The target was an antibiotic biosynthesis monooxygenase from an Actinomycetes bacterium, or possibly one domain of it. The site was a partly hydrophobic surface formed by helices and neighboring strands, with polar residues along its edge.

Target sequence: MIVISGRMRFDPAHRDHALAEIAPVVAATATEEGNVHYRYYADLEDPNVLLLFEEWRDDEALQAHFAQPYVLSFLEQLPTLGMVEASVHRYDVSTKSLMG

Starting design, a 126-residue nanobody: QVQLQESGGGLVQAGGSLRLSCAASERLFYVSAMGWFRQGPGKEREFAAAIEWEDGSTYYADSVKGRFTISRDNDKNTVYLQMNSLKPDDTAVYYCAALIAGSYRHLRDPSAYRYWGQGTQVTVSS

Predicted structure:
Amino acid sequence: MIVISGRMRFDPAHRDHALAEIAPVVAATATEEGNVHYRYYADLEDPNVLLLFEEWRDDEALQAHFAQPYVLSFLEQLPTLGMVEASVHRYDVSTKSLMG
Amino acid sequence: QVQLQESGGGLVQAGGSLRLSCAASERLFYVSAMGWFRQGPGKEREFAAAIEWEDGSTYYADSVKGRFTISRDNDKNTVYLQMNSLKPDDTAVYYCAALIAGSYRHLRDPSAYRYWGQGTQVTVSS
């Protein structure tokens, strides 16, 4: 299993536009066979900070995602969406267990 | 779309040096690493060097260790390959490539790389 954890800050003037462009990406990603989870969340203290959490079955599923035309188009668009900070990390996970 | 552009290739005598550059057309997001691959006459494309994007760790093919150095520009989307003590066997088209959202376990595998440049010819004469 692969986990992707991202934190992105948007300038306030572009935040609503960024959300509008993110929504169809979230919807399309949910249809990918190897996707387990894909959601954006707003930070509780700063609504201009979005957190991205992804779960993918394996590396093959994740690489298939980055081959999708809608993903490539979104990545090209990111600089125009007012994103001023971004950090994204990949975690290779050996075990996932329910705790709640 | 993101485009990678190599420069710095050419003709050089054995024992000489060249410095290759690779610039991305825009900021790359989700970049795990940048790599250099090469394809000699009648050969398959092979790994030469890679650099991890976050921490700058470097990796080399055994055939180039100690002679080639990969580096990056911290303020630009640019990577470099310094090639010293060049040999006729280094003659190849050199390609720059970007590993997007990949595992560092696949740094040496050309099929793992998403974006590729068009290549720059390096010719080493004896």

All structures and binding effects described here were computed, and none was measured in a laboratory. Residues are numbered sequentially along each chain, without an antibody numbering scheme, and every substitution was made in the binder.

In the starting model, the binder's CDR1 loop laid F29 against target L78, P79 and M83, and Y30 against target F66, L75 and V88. In CDR2, E54 hydrogen-bonded to target H89. In CDR3, I100 and A101 rested on target F66, the A101 backbone hydrogen-bonded to target Q63 and R90, and R114 lay against target A67. This design was the initial lead.

Step 1, F29→W + Y30→F + I100→V, was predicted to be harmful. The substitutions enlarged one CDR1 ring, removed the hydroxyl from the other and shortened a CDR3 side chain over target F66. All three positions stayed hydrophobic, yet no reliable binding pose emerged, and the old contacts did not explain why.

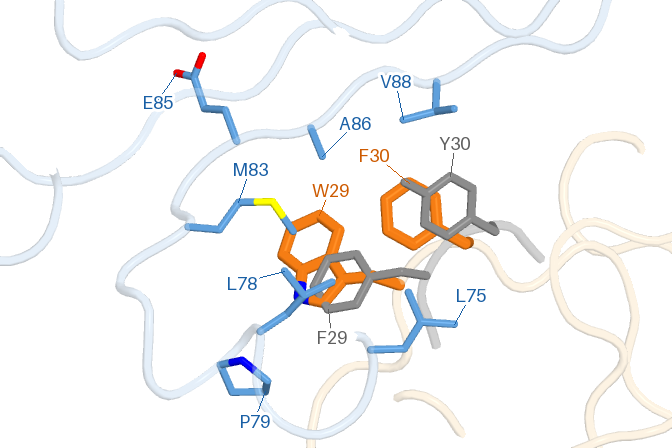
Y30→F and F29→W near target L75, L78, M83 and V88, with old side chains in gray, new ones in orange and target residues in blue. These views use one predicted model apiece and draw its polar contacts as dashes; the text goes by what most predictions agree on, which may be fewer bonds.

In step 2, F29→D + Y30→W + G102→Y + S103→T was inferior to the current lead by the score. The variant could not be placed confidently on the target. Aspartate put a charge where F29 had met nonpolar side chains, a plausible liability, but bulk was also added at position 30 and at two CDR3 positions that had only grazed the target.

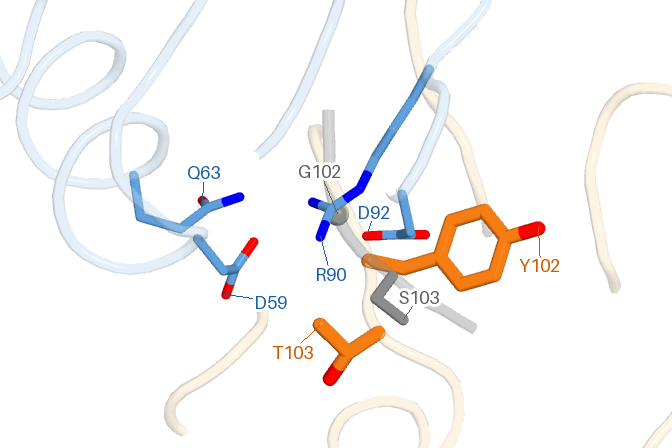
G102→Y and S103→T, overlaid on the earlier pose near target D59, Q63, R90 and D92.

Step 3 tested Y30→Q alone, which was predicted to be damaging. The tyrosine had lain against target F66, L75 and V88, whereas the glutamine variant had no dependable pose. A flexible amide was probably a poor replacement for a ring on this hydrophobic patch.

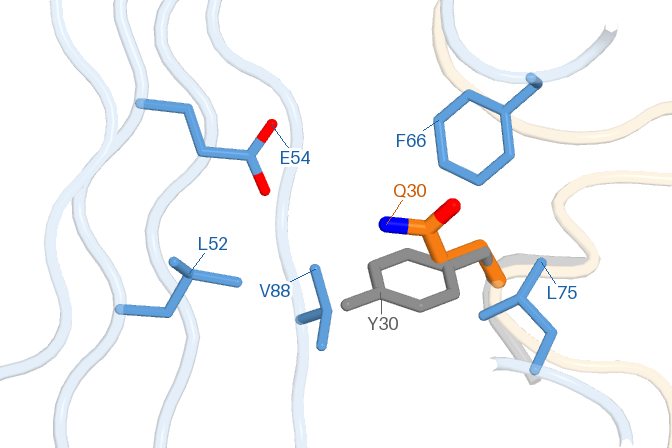
Y30→Q, superimposed on the earlier pose beside target F66, L75 and V88.

Y30→R + G102→S + A112→T, in step 4, was predicted to be harmful, and the binding mode became uncertain. Arginine may have been ill suited to the nonpolar surroundings of Y30. Its effect could not be separated from those of the CDR3 substitutions, although G102 had made little contact and A112 no consistent contact.

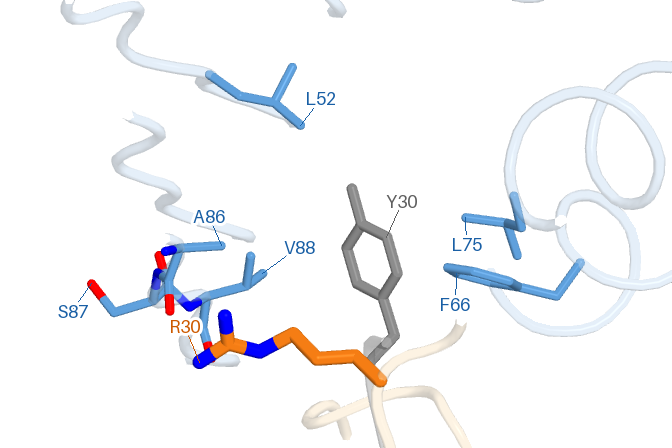
Y30→R, laid onto the earlier pose among target L52, F66, L75 and V88.

Step 5 isolated G102→Y, which was inferior by the score. The glycine had only brushed target Q63 and R90, and tyrosine left the complex without a trustworthy pose. The CDR3 loop may have needed either the small size of glycine or its backbone freedom.

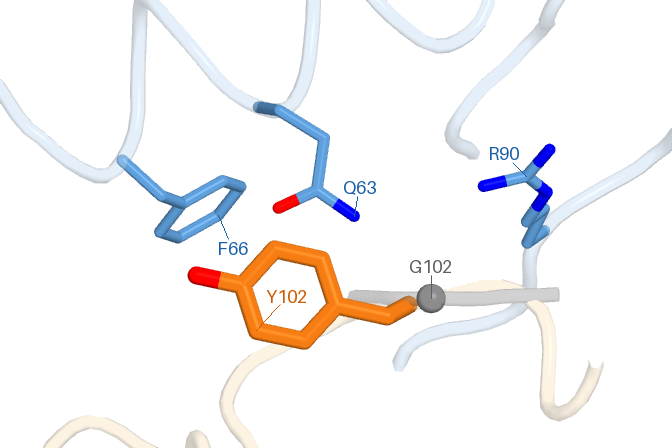
G102→Y near target Q63, F66 and R90.

In step 6, F29→L + Y30→D + I100→Y + G102→P was predicted to be damaging. No convincing pose was found. Both CDR1 rings were removed, one in favor of a charge, while CDR3 received a larger residue over target F66 and a rigid proline. Any of these could have contributed.

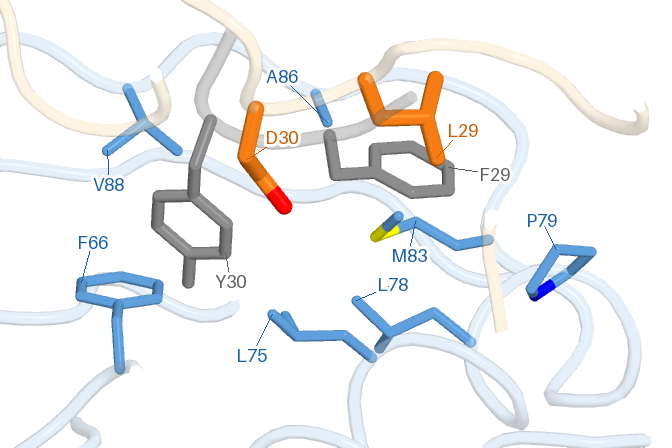
Y30→D and F29→L, overlaid on the earlier pose near target F66, L75, L78, P79 and M83.

Step 7, Y30→F + S103→D + A112→Y, was predicted to be helpful and became the current lead. Binder F30 kept the contacts with target L75 and V88, though not F66. Where serine had scarcely reached the target, D103 formed a salt bridge with target R90, while also lying near the like-charged target D92. Y112 added packing against target Q63.

Elsewhere, binder R105 paired with target D92 at the cost of approaching target R90, binder Y115 hydrogen-bonded to target E76, and the A101 backbone lost its bond to R90. Complementary charges and a broader CDR3 footprint offered a plausible explanation, but no single substitution could be credited.

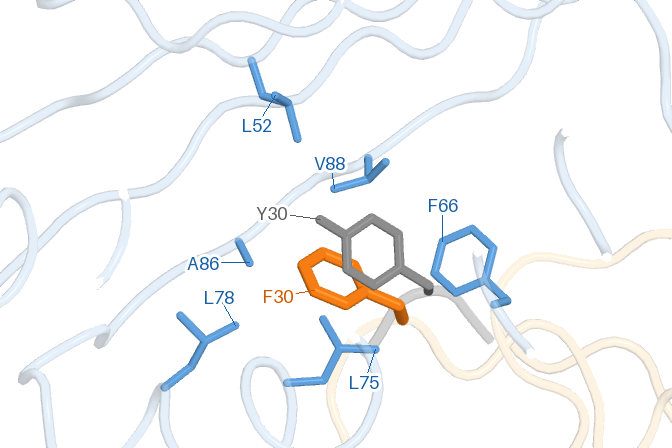
Y30→F among target F66, L75, L78, A86 and V88.

For step 8, F29→L + I100→L + R114→F + Y115→N was inferior to the new lead by the score. The pose was no longer well defined. The substitutions disturbed F29 on the patch around target L78, I100 on target F66, R114 on target A67 and L72, and the hydrogen bond from Y115 to target E76, so the cause could not be localized.

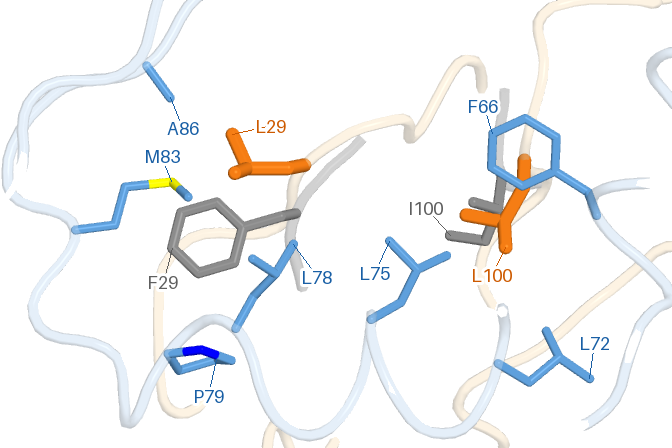
F29→L and I100→L near target F66, L72, L78, P79 and M83.

F30→K + R105→K + Y115→F, in step 9, was predicted to be severely damaging, and no reliable pose remained. Lysine brought a charge to the position facing target L75 and V88. The two conservative substitutions also removed useful groups: the guanidinium that had paired with target D92 and the hydroxyl that had presumably bonded to target E76.

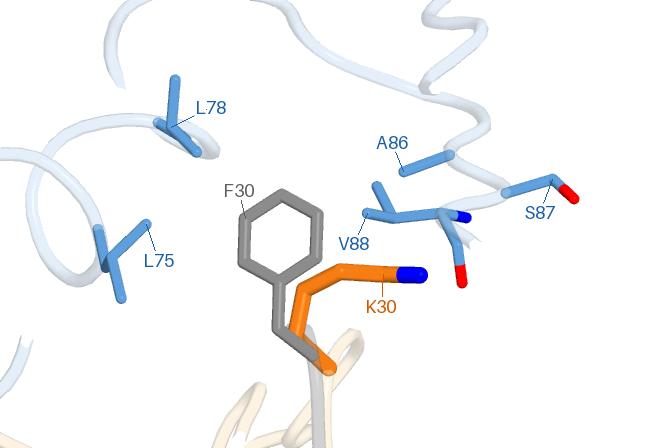
F30→K, superimposed on the earlier pose near target L75, L78, A86 and V88.

Step 10 combined F29→W + W53→E + I100→V + A101→M, which was predicted to be advantageous and was carried forward. Binder W29 kept target L78, M83 and A86, gave up P79 and reached V84 and E85, while binder F30 gained target M8, M83 and A86. M101 packed against target F66 without the backbone bond that alanine had made to Q63. V100 only grazed target L75, and position 53 in CDR2 had no stable contact before or after.

Wider hydrophobic coverage by CDR1 may have outweighed the loss of binder contacts from H106 to target D59, R114 to A67 and Y115 to E76. The lead now contained all three substitutions from step 1, which suggested that their effect depended on the surrounding sequence.

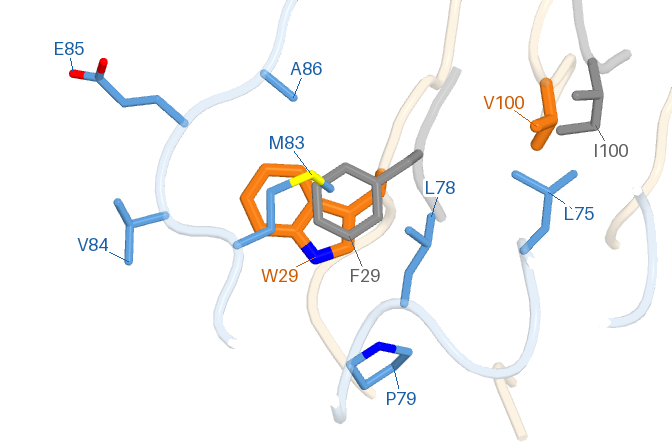
F29→W and I100→V near target L75, L78, M83, V84, E85 and A86.

In step 11, L28→T was far superior by the score and became the current lead. Neither leucine nor threonine at this CDR1 position made steady contact with the target, but the binder shifted. W29 moved off target V84 and E85, packed against L75 and hydrogen-bonded to its backbone. Binder F30 left target M8, and binder E26 came near the like-charged target E76. The effect was probably indirect, perhaps because a smaller, β-branched residue changed how the loop presented its aromatic rings.

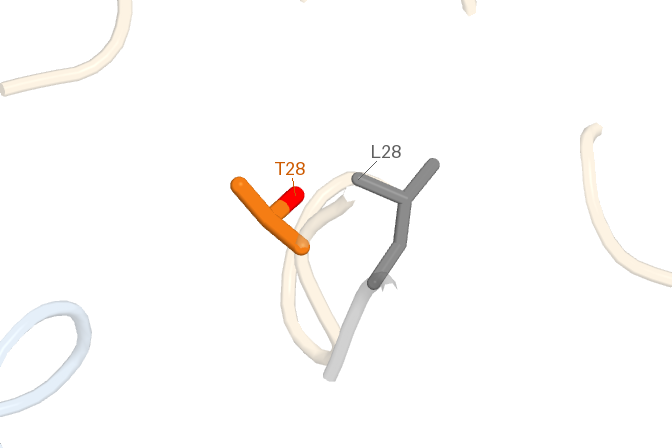
L28→T, with no target residue close enough to be drawn.

Step 12, F30→L + Y112→F + R114→K, was predicted to be very harmful. L30 still met target L75 and E76, and F112 still met target Q63. In contrast, R114 had hydrogen-bonded to the Q63 backbone and lain across target F66, A67 and L72, of which lysine retained only L72. Binder V100 also lost target F66, and binder Y115 lost L72. The contacts pointed to the missing guanidinium, although that substitution was not tested alone.

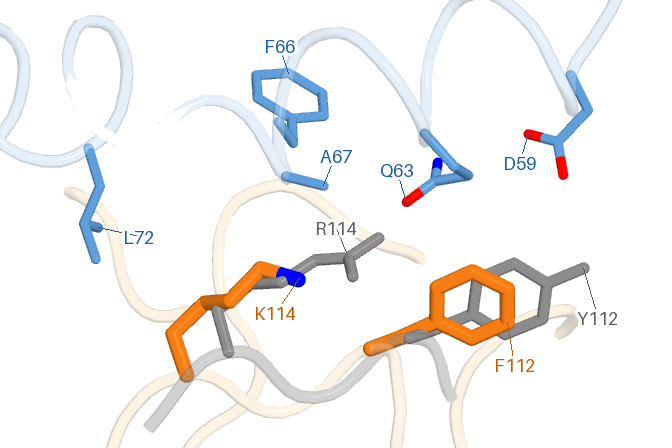
R114→K and Y112→F near target D59, Q63, F66, A67 and L72.

R105→V, the sole substitution in step 13, was far inferior by the score. Arginine had packed against target R90, despite their like charges, and formed a salt bridge with target D92. Valine made no lasting contact. The neighboring H106 also lost its hydrogen bonds to target D59 and Q63, and new bonds to those residues from binder Y112 and R114 evidently did not compensate. A long, positively charged side chain appeared to secure this edge of the interface.

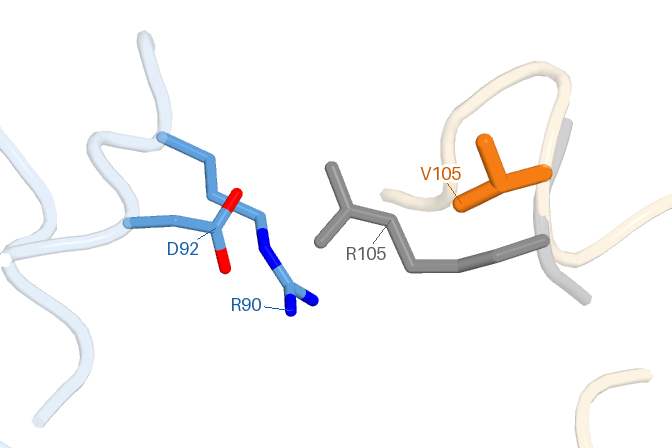
R105→V beside target R90 and D92.

Step 14 made the reversion W29→F, which was predicted to be strongly damaging. Phenylalanine lacks the indole NH, and the hydrogen bond to the backbone of target L75 disappeared. The ring kept target P79, M83 and A86 but exchanged L75 and L78 for V84 and E85. Binder F30 moved toward target L78, M83 and A86, and binder V100 lost F66. In this pose, tryptophan seemed to fix the position of CDR1 by combining a broad surface with a directional bond.

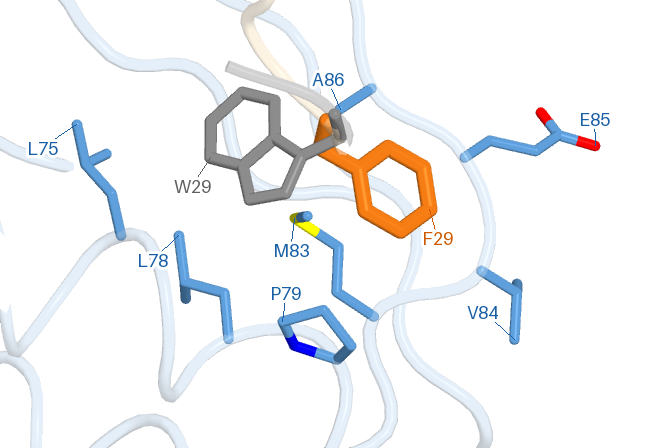
W29→F near target L75, L78, P79, M83, V84, E85 and A86.

In step 15, W29→F + M101→A + D103→S + Y112→A restored four starting residues and was far inferior by the score. The variant had no credible pose. Besides the tryptophan, it gave up the side chains that had packed against target F66 and V88 (M101) and Q63 (Y112), whereas D103 had by then only skimmed target R90. Since W29→F had been costly alone, the contribution of the other three was unclear.

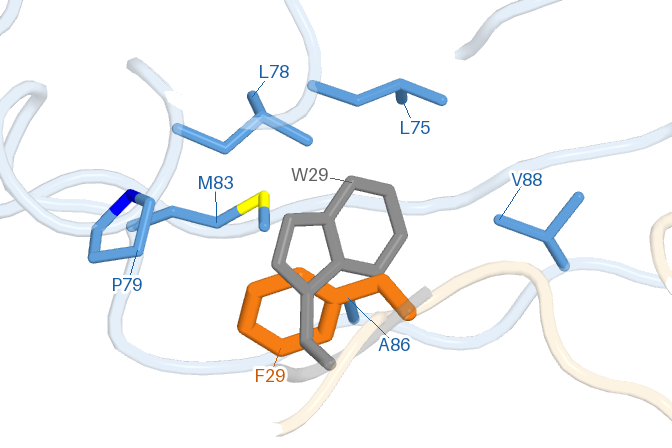
W29→F near target L75, L78, P79, M83, A86 and V88.

H106→E, in step 16, was predicted to be harmful. This CDR3 histidine had packed against and hydrogen-bonded to both target D59 and Q63. Glutamate formed a salt bridge with target R90 instead, but placed a negative charge near D59, and binder R105 lost its packing on R90. New hydrogen bonds from binder V2, Y112 and R114 did not restore the score. A hydrogen-bond donor probably suited this position better than an acid.

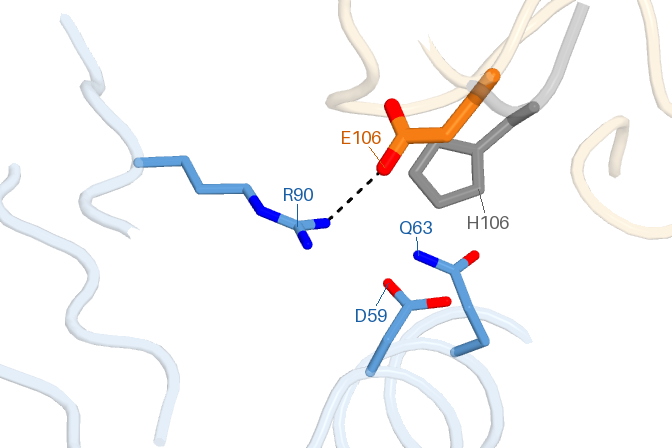
H106→E among target D59, Q63 and R90.

Step 17, F30→W + Y112→W + R114→E + Y115→F, was predicted to be highly damaging, and the pose could not be determined with confidence. Larger rings were introduced beside target L75 and Q63, the charge at position 114 was reversed, and the hydroxyl facing target E76 was removed. The result was consistent with roles for R114 and Y115 but did not distinguish among the four substitutions.

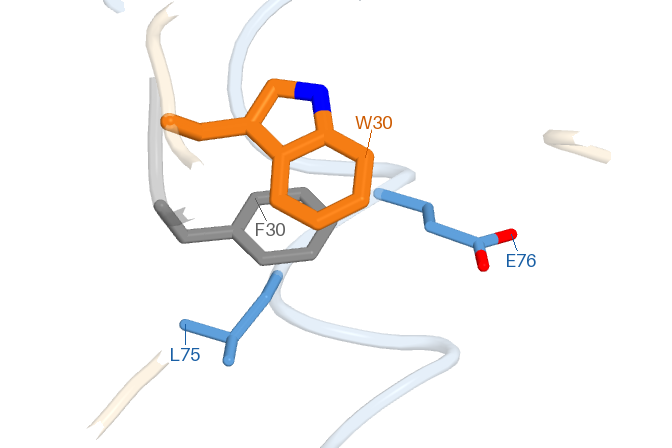
F30→W, laid onto the earlier pose beside target L75 and E76.

In step 18, V100→W was far inferior by the score. Tryptophan kept the contacts of valine with target F66 and L72 and added L75. Binder M101 also reached L75, and binder D103 regained its salt bridge with target R90. However, binder R105 no longer packed on R90, and binder H106 lost its bond to target D59. The bulky ring may have displaced the rest of CDR3, so that the added contacts brought no predicted benefit.

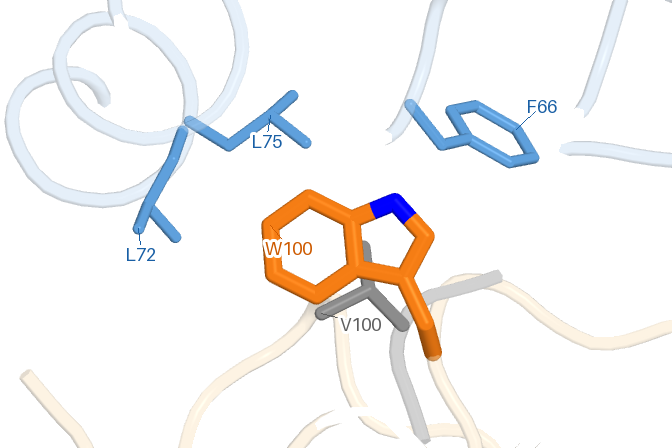
V100→W against target F66, L72 and L75.

Step 19, V100→I + M101→P + Y112→A, was predicted to be very harmful. The binder shifted, leaving I100 and A112 without steady contacts where their predecessors had met target F66, L72 and Q63. P101 kept target F66 but traded V88 for L75, and binder W29 lost both its packing and its hydrogen bond at L75. Proline may have reshaped CDR3, though the other two substitutions could also have moved the binder.

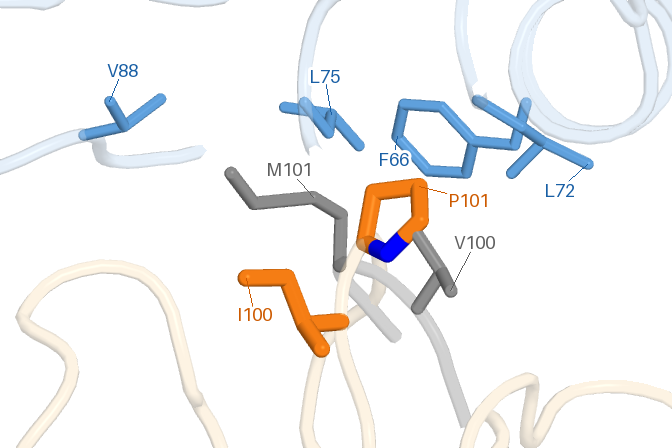
M101→P and V100→I near target F66, L72, L75 and V88.

The best design overall was the lead from step 11, carrying L28→T + F29→W + Y30→F + W53→E + I100→V + A101→M + S103→D + A112→Y. It was far superior to the starting design by the score, and its interface was predicted with confidence.

Final sequence: QVQLQESGGGLVQAGGSLRLSCAASERTWFVSAMGWFRQGPGKEREFAAAIEEEDGSTYYADSVKGRFTISRDNDKNTVYLQMNSLKPDDTAVYYCAALVMGDYRHLRDPSYYRYWGQGTQVTVSS

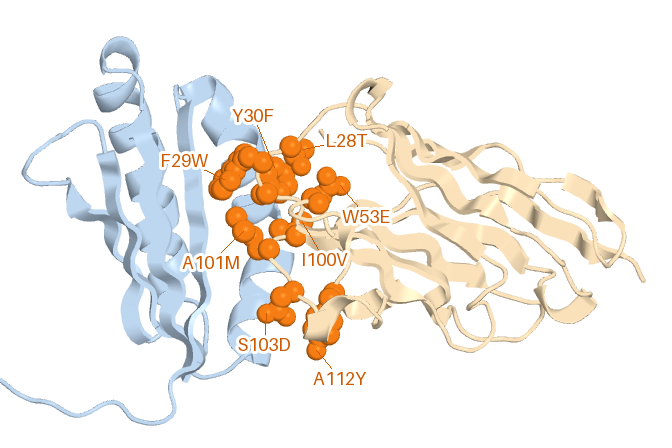
The final complex, with the target in pale blue, the binder in pale orange and side chains that differ from the start as orange spheres.

Overall, the predictions favored a hydrophobic center bordered by specific polar contacts. In CDR1, they favored tryptophan at position 29, covering target L75, L78, P79, M83 and A86 and bonding to the L75 backbone, with phenylalanine at 30 and threonine at the noncontacting position 28. In CDR3, they favored a compact valine at 100 and methionine at 101 over target F66. At the border, the preferred binder residues were R105 for target D92, H106 for D59 and Q63, Y112 for Q63, R114 along the helix from Q63 to L72, and Y115 for E76. Support was most direct for T28, W29, V100, R105 and H106, each of which was compared with an alternative in a single substitution.

The predictions disfavored glutamine or a charge at position 30, tryptophan at 100, replacement of G102, a short nonpolar residue at 105 and an acid at 106, although the evidence against charges at 30 and smaller residues than tyrosine at 102 came only from combined substitutions. Added contacts were not favored when they came at the expense of the W29 anchor or the polar contacts of CDR3.